The target was the cell division protein ZapA from the Nitrospinae/Tectomicrobia group.

Target sequence: MEPNKVISVEIFGQQLHLKSAADPSYTAQLAEYVDGQIRKVSRQSNDPLKVVLLASMNIANELHEERKKQEETDEILSRRAESLLQRIERSF

Starting nanobody, numbered sequentially along the chain: QVQLQESGGGLVQAGGSLRLSCAVSGITFRIAAMYWYRQAPGKQRELVAIIFSSGRTDYADSAKGRFTISRDNTKNTVYLQMDNLKPEDTAVYYCNALTVAGSYWGQGTQVTVSS

Structure prediction before any mutation:
């Protein structure tokens, strides 16, 4: 039996019917997040296409910033591993 | 055909109250985000308040605590309750509807606050 769970969400006044095997509450959180970004930019513009594009840019920027943080964390961990290896090597 | 008709404007003394209404036809009102803007002579049009289809609201700093936006989806009408009015609130007030299909404007209603 296939998991055909359909979740109704509302984004920008549009009712969307999404099929997902994922947790329904997670899907609802994503929809609320996207709608929240649209509301945030609605103070700046009353053009529907511009509002959606600006919200998309905000989401893309957040993703880019998270990727940068992950890269920085990986660099810090790599430097710490190298330092530890140098200390071990000097002990022998 | 999309129509937005504002009403409820007029002359009021400072400290008084007015309630603006905007009746909407020609779109699915329930899904629209509804805005109030105002424009004073010689100034740019500025945001006053927003009410989203969800019922969530947002206010410009100048309106917080004095103005209340509301909607009635059974009457296809958005309201702006304006309390403790000040001379600097004098402006033409515009209703605006935003949907994915477009942005639609009313013709405005004059609010004049005398000192």
């Amino acid at each position: 039996m296939e998991p055909n769970k359909v979740i109704s969400v509302e984004i920008f006044g549009q009712q969307l019917h999404l099929k997902s095997a994922a947790d329904p509450s997670y899907t609802a959180q994503l929809a609320e997040y996207v709608d929240g970004q649209i509301r945030k930019v609605s103070r700046q513009s009353n053009d529907p296409l511009k509002v959606v594009l600006l919200a998309s840019m905000n989401i893309a920027n957040e993703l880019h910033e998270e990727r940068k943080k992950q890269e920085e964390t990986d660099e810090i961990l790599s430097r710490r591993a190298e330092s530890l290896l140098q200390r071990i090597e000097r002990s022998f | 055909q999309v129509q937005l008709q504002e009403s409820g404007g007029g002359l009021v003394q400072a400290g008084g109250s007015l309630r603006l209404s905007c009746a909407v036809s020609g779109i699915t009102f329930r899904i629209a985000a509804m805005y109030w803007y105002r424009q004073a002579p010689g100034k740019q049009r500025e945001l006053v308040a927003i009410i989203f289809s969800s019922g969530r609201t947002d206010y410009a700093d100048s309106a917080k605590g004095r103005f209340t936006i509301s909607r009635d989806n059974t009457k296809n009408t958005v309201y702006l309750q304006m309390d403790n009015l000040k001379p600097e609130d004098t402006a033409v007030y515009y209703c605006n509807a935003l949907t994915v299909a477009g942005s639609y404007w009313g013709q405005g209603t004059q609010v004049t606050v005398s000192s």

All structures and binding outcomes described here were predicted by computation rather than measured.

The first step changed the binder's leucine 98 to methionine in CDR3, where leucine packed against target Phe12, Asn46 and Pro48. The prediction placed the variant below the starting design, which remained the parent sequence. No reliable binding pose emerged, leaving the cause unclear.

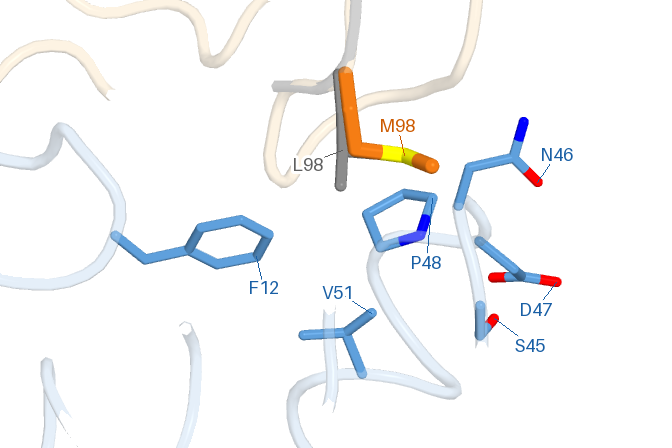
Leucine 98 (gray) to methionine (orange), overlaid on the parent pose, with target Phe12, Asn46, Pro48 and Val51 in blue. Dashes in these pictures mark polar contacts in a single prediction; some don't hold up in repeat predictions, and the text doesn't count them.

The second step combined arginine 56 to lysine in CDR2 with alanine 101 to tyrosine in CDR3. Arg56 formed a salt bridge with target Glu32 and lay against the like-charged Arg39, while Ala101 had no steady contact. The variant was predicted to perform better and became the parent sequence. Lysine preserved arginine's contacts and tyrosine grazed target Gln14, but neither mutation could be credited alone.

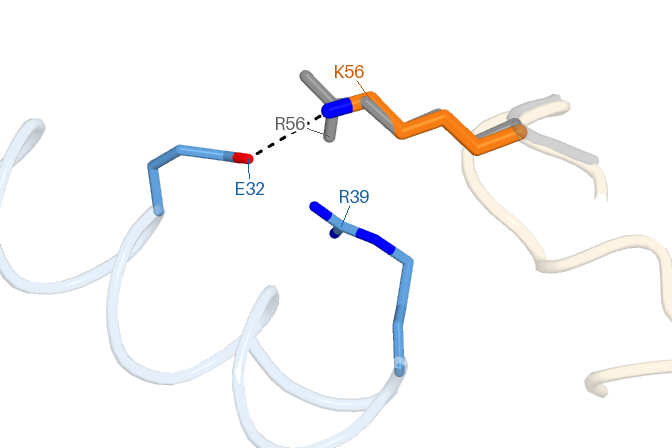
Arginine 56 to lysine, with target Glu32 and Arg39.

The third step paired tyrosine 35 to histidine in CDR1 with leucine 98 to proline. Tyr35 hydrogen-bonded to the target backbone at Ser42 and Ser45, and Leu98 packed against target Phe12 and Asn46 through Pro48. The pair severely hurt predicted binding, and no dependable pose was found. Histidine may have been too short for those bonds, or proline may have distorted the loop.

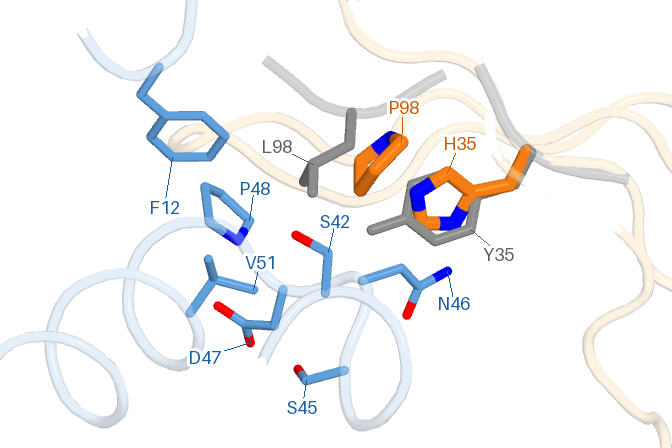
Tyrosine 35 to histidine and leucine 98 to proline, overlaid near target Phe12, Ser42, Ser45 and Pro48.

The fourth step changed glycine 102 to tyrosine at a CDR3 position in faint contact with target Pro48. With this mutation, predicted binding went down. The pose was uncertain, but the site plausibly lacked room for an aromatic ring.

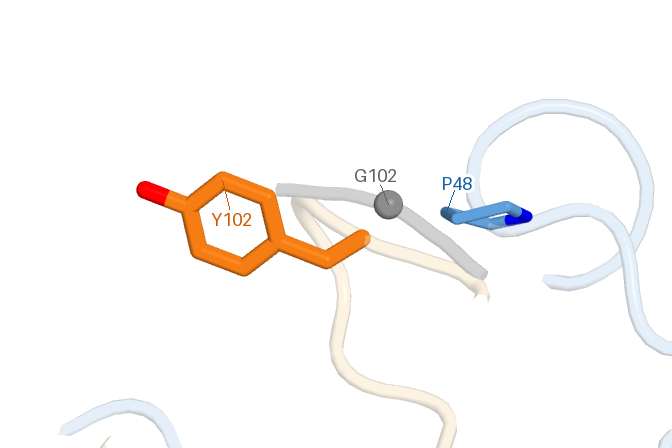
Glycine 102 to tyrosine, with target Pro48.

The fifth step joined isoleucine 31 to valine in CDR1 with tyrosine 59 to valine in CDR2. Ile31 rested on target Gly13, and the backbone of Tyr59 hydrogen-bonded to target Arg43. The predicted effect was neutral, and the parent sequence stood. Val31 still reached Gly13, while Val59 lost steady contact, a loss perhaps offset by a new hydrogen bond from the binder's Ser103 to target Asn46.

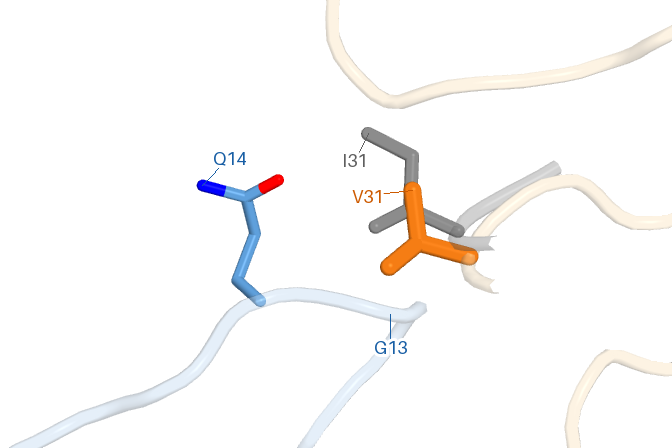
Isoleucine 31 to valine, with target Gly13 and Gln14.

The sixth step changed serine 103 to tyrosine in CDR3, where serine hydrogen-bonded to the backbone of target Asn46. Carrying this mutation, the binder was predicted to bind far worse, without a credible pose. Tyrosine's hydroxyl sits much farther from the main chain and probably could not take over so close a bond.

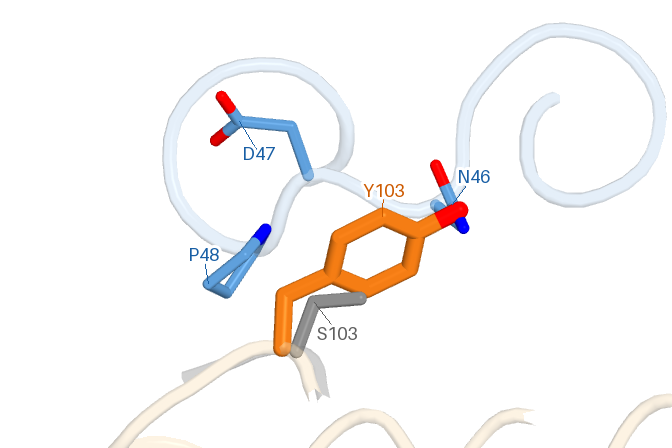
Serine 103 to tyrosine, overlaid near target Asn46, Asp47 and Pro48.

The seventh step altered CDR2 with phenylalanine 52 to tyrosine and aspartate 58 to glycine. Phe52 packed against target Arg39 and Ser42, and Asp58 formed a salt bridge with target Arg43. The prediction placed the pair far below the parent sequence and left its pose unresolved. Losing the charge partner of Arg43 was a likely cause, although the added hydroxyl may also have interfered.

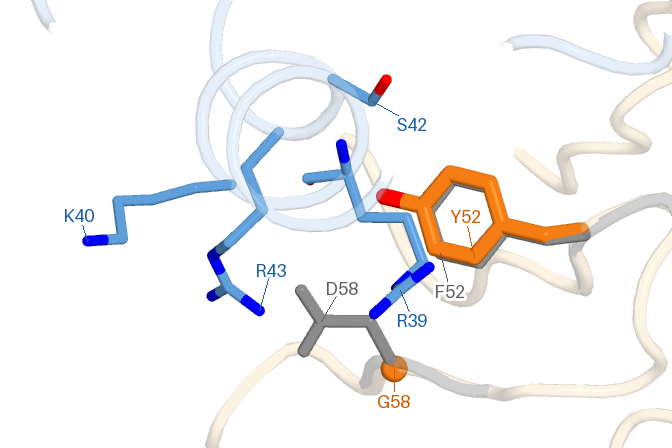
Phenylalanine 52 to tyrosine and aspartate 58 to glycine, overlaid near target Arg39, Ser42 and Arg43.

The eighth step combined threonine 99 to isoleucine with glycine 102 to leucine in CDR3. Both original residues brushed target Pro48, and Thr99 also brushed Phe12. The variant performed far worse in the prediction and had no trustworthy pose. Crowding at position 102 was again possible, but could not be separated from the loss of threonine.

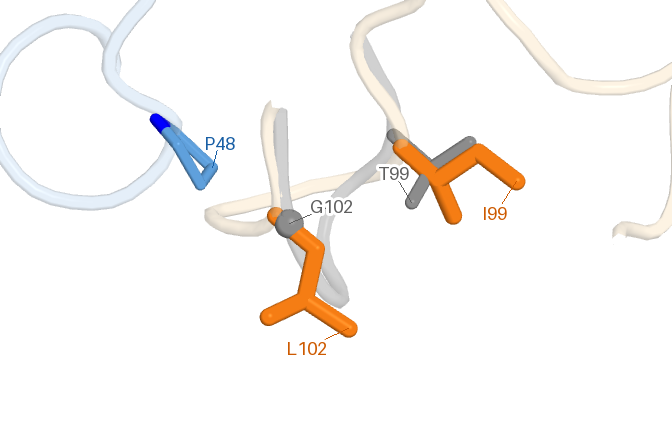
Threonine 99 to isoleucine and glycine 102 to leucine, overlaid near target Pro48.

The ninth step paired tyrosine 35 to valine with tyrosine 59 to leucine. Besides its hydrogen bonds, Tyr35 packed against target Ser42 and Asn46, while Tyr59 held target Arg43 through its backbone. The mutations badly hurt predicted binding, and no clear pose remained. Since position 59 had tolerated valine in the fifth step, suspicion fell mainly on losing the ring and hydroxyl of Tyr35.

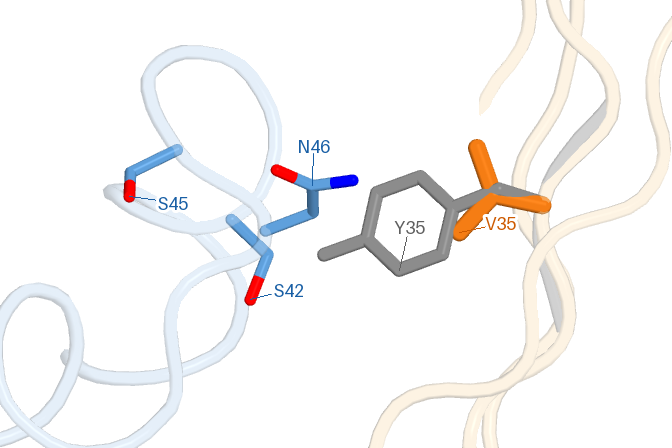
Tyrosine 35 to valine, overlaid near target Ser42, Ser45 and Asn46.

The tenth step changed glycine 102 to proline, again at the light contact with target Pro48. Predicted binding fell steeply, and the binder could not be placed with confidence. Proline restricts the backbone and lacks an amide hydrogen, either of which could have disrupted CDR3.

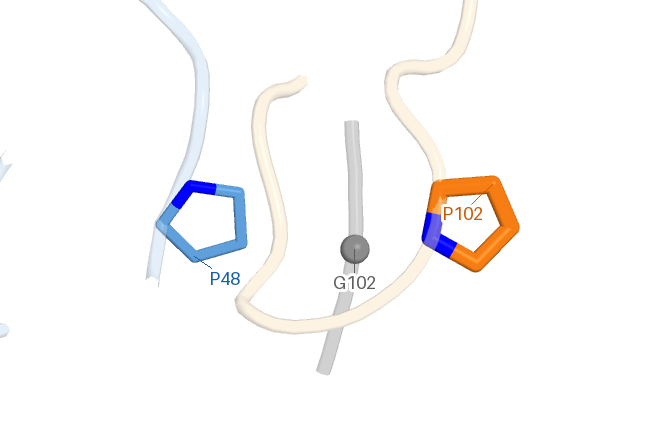
Glycine 102 to proline, overlaid near target Pro48.

The eleventh step introduced leucine 98 to methionine into the parent sequence bearing Lys56 and Tyr101, where leucine contacted target Phe12, Asn46, Asp47 and Pro48. The predicted effect was strongly favorable, and the variant became the parent sequence. Methionine kept these contacts and added target Val51, suggesting that its longer, flexible chain reached further into the hydrophobic patch. Because the same mutation had lost ground in the first step, its benefit apparently depended on the surrounding sequence, for reasons the contacts did not reveal.

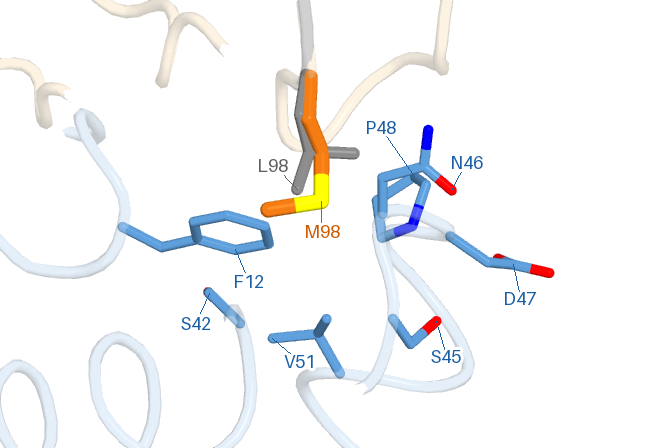
Leucine 98 to methionine, with target Phe12, Asn46, Pro48 and Val51.

The twelfth step combined asparagine 96 to aspartate with valine 100 to methionine in CDR3. Asn96 hydrogen-bonded to target Asn46, and Val100 packed against target Phe12 and Gln14. Carrying both, the binder was expected to bind far worse and had no reliable pose. Aspartate may have removed a needed hydrogen-bond donor, or methionine may have overfilled valine's place.

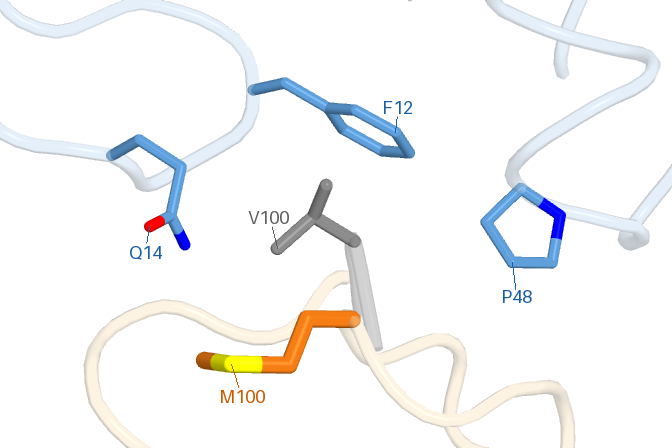
Valine 100 to methionine, overlaid near target Phe12, Gln14 and Pro48.

The thirteenth step changed isoleucine 50 to leucine in CDR2, where isoleucine packed against target Ser42 and Arg43. The prediction placed the variant below the parent sequence. Leucine only grazed those residues, suggesting that branching close to the backbone suited this helical surface better.

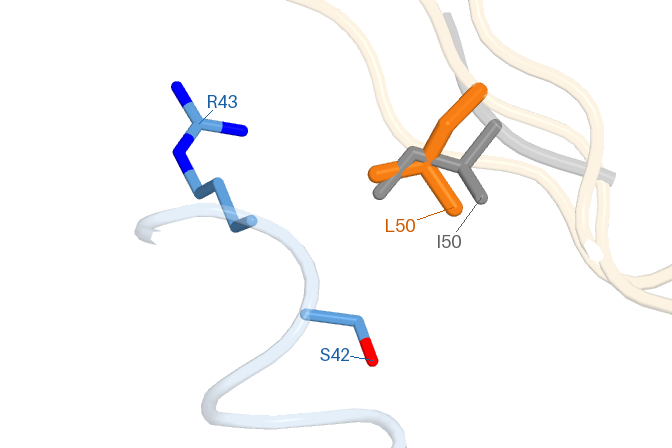
Isoleucine 50 to leucine, with target Ser42 and Arg43.

The fourteenth step paired isoleucine 50 to tyrosine with tyrosine 59 to glutamate, replacing two residues that contacted target Arg43. The variant was predicted to perform far worse, with no dependable pose. A poor fit at position 50 would agree with the leucine result, although the new charge may have contributed.

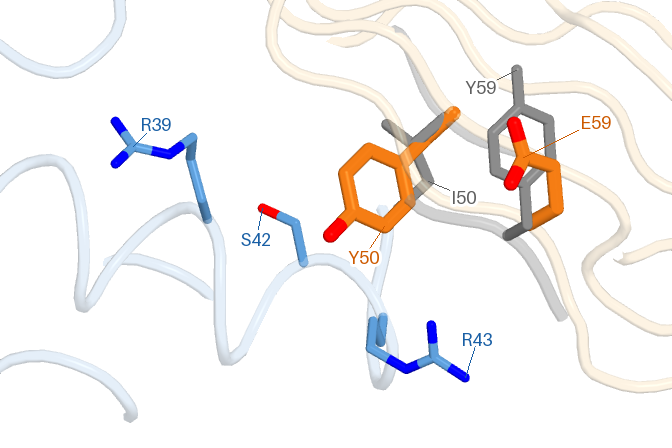
Isoleucine 50 to tyrosine and tyrosine 59 to glutamate, overlaid near target Arg39, Ser42 and Arg43.

The fifteenth step changed glycine 102 to serine at the margin of target Pro48. This left predicted binding essentially unchanged, and glycine was retained. Serine touched Pro48 just as lightly, while the binder's Met98 lost contact with target Asp47. A small side chain evidently could be accommodated.

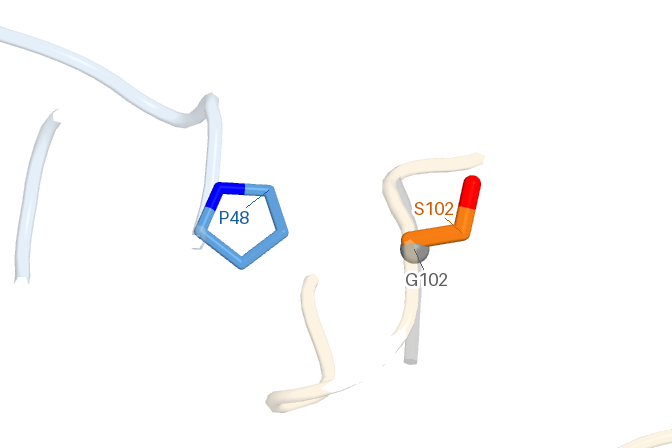
Glycine 102 to serine, with target Pro48.

The sixteenth step changed lysine 56 to leucine. In this parent sequence, lysine lay against the like-charged target Arg39 without a steady salt bridge to Glu32. Predicted binding stayed about level, and lysine was kept. Leucine still packed against Arg39, and the binder's Met98 again lost target Asp47, so positive charge at position 56 appeared dispensable.

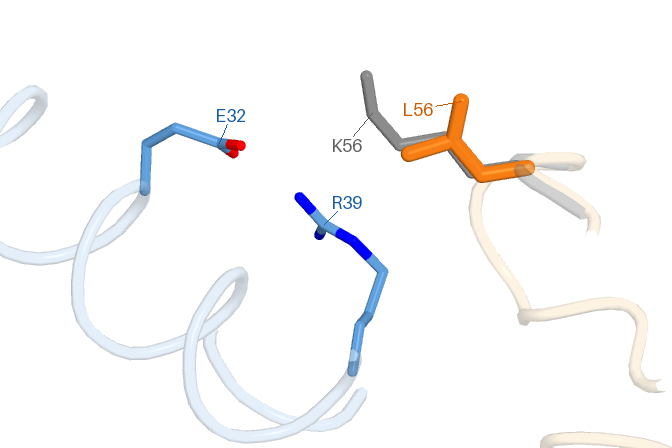
Lysine 56 to leucine, with target Glu32 and Arg39.

The seventeenth step combined threonine 99 to serine with glycine 102 to proline, both at positions skimming target Pro48. The predicted effect was strongly unfavorable, and the pose was unresolved. Proline alone had been damaging earlier, so it probably sufficed to explain the result.

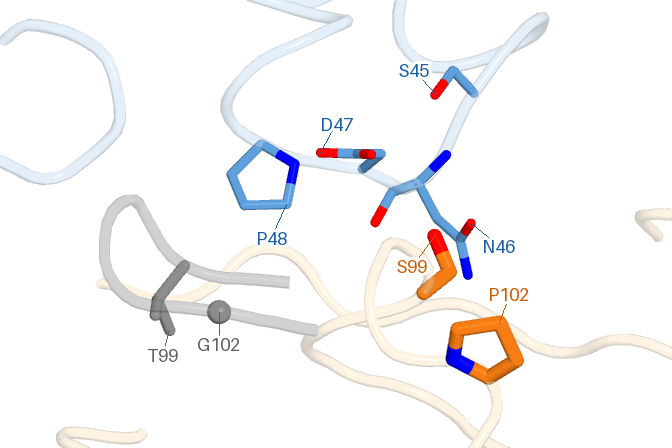
Threonine 99 to serine and glycine 102 to proline, overlaid near target Asn46, Asp47 and Pro48.

The eighteenth step paired phenylalanine 29 to serine in CDR1 with glycine 102 to alanine. Phe29 had no steady contact, and Gly102 brushed target Pro48. Carrying both, the binder was predicted to bind better, and the pair was kept. Neither position gained contacts, but the binder's Arg30, Ala32 and Tyr37 newly engaged target Gly13, Phe12 and Asn46, respectively. Meanwhile its Ile31 left target Gly13, and its Met98 left target Asp47 and Val51. The gain may thus have come from the loops resettling, with neither mutation's share isolated.

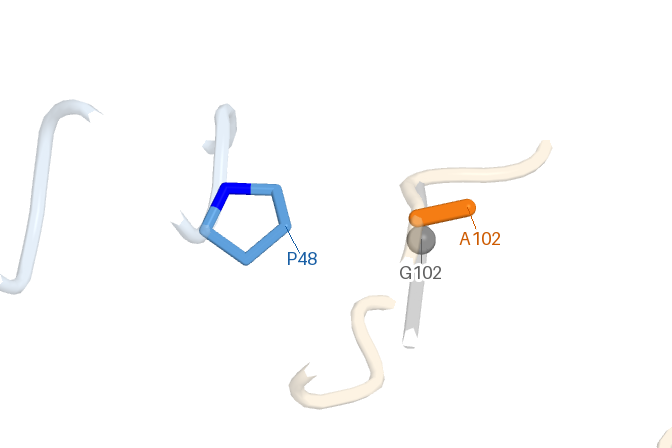
Glycine 102 to alanine, with target Pro48.

This variant, carrying Ser29, Lys56, Met98, Tyr101 and Ala102, was the best overall. Its predicted binding far exceeded that of the starting design, although confidence in its interface was only moderate.

Final sequence: QVQLQESGGGLVQAGGSLRLSCAVSGITSRIAAMYWYRQAPGKQRELVAIIFSSGKTDYADSAKGRFTISRDNTKNTVYLQMDNLKPEDTAVYYCNAMTVYASYWGQGTQVTVSS

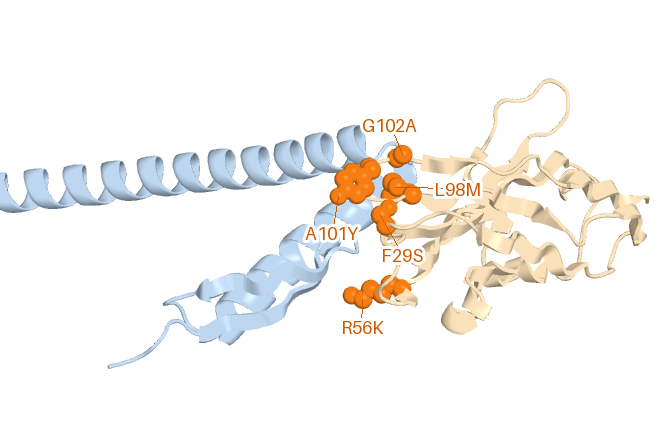
The final complex, with the target pale blue, the binder pale orange and the mutated side chains as orange spheres.

Along the target helix bearing Arg39, Ser42 and Arg43, the predictions favored a binder with isoleucine at 50, phenylalanine at 52 and an acidic residue at 58 to pair with Arg43. Around the target's Ser45–Asn46 loop, they favored hydrogen bonding from the binder's Tyr35, Tyr37, Asn96 and Ser103. Target Phe12 and Pro48 suited hydrophobic packing, supplied by Met98 in the right sequence context and supported on Phe12 by Ala32 and Val100. The binder's Arg30 and Ser53 added polar contacts to target Glu10. Several of these preferences rested only on paired mutations or modelled contacts.

Binder positions 31, 56 and 59 tolerated some variation, whereas position 102 was best kept small. The predictions weighed against bulk or proline at 102, tyrosine at 103, replacing Ile50 and, less directly, shortening Tyr35 or removing the charge of Asp58.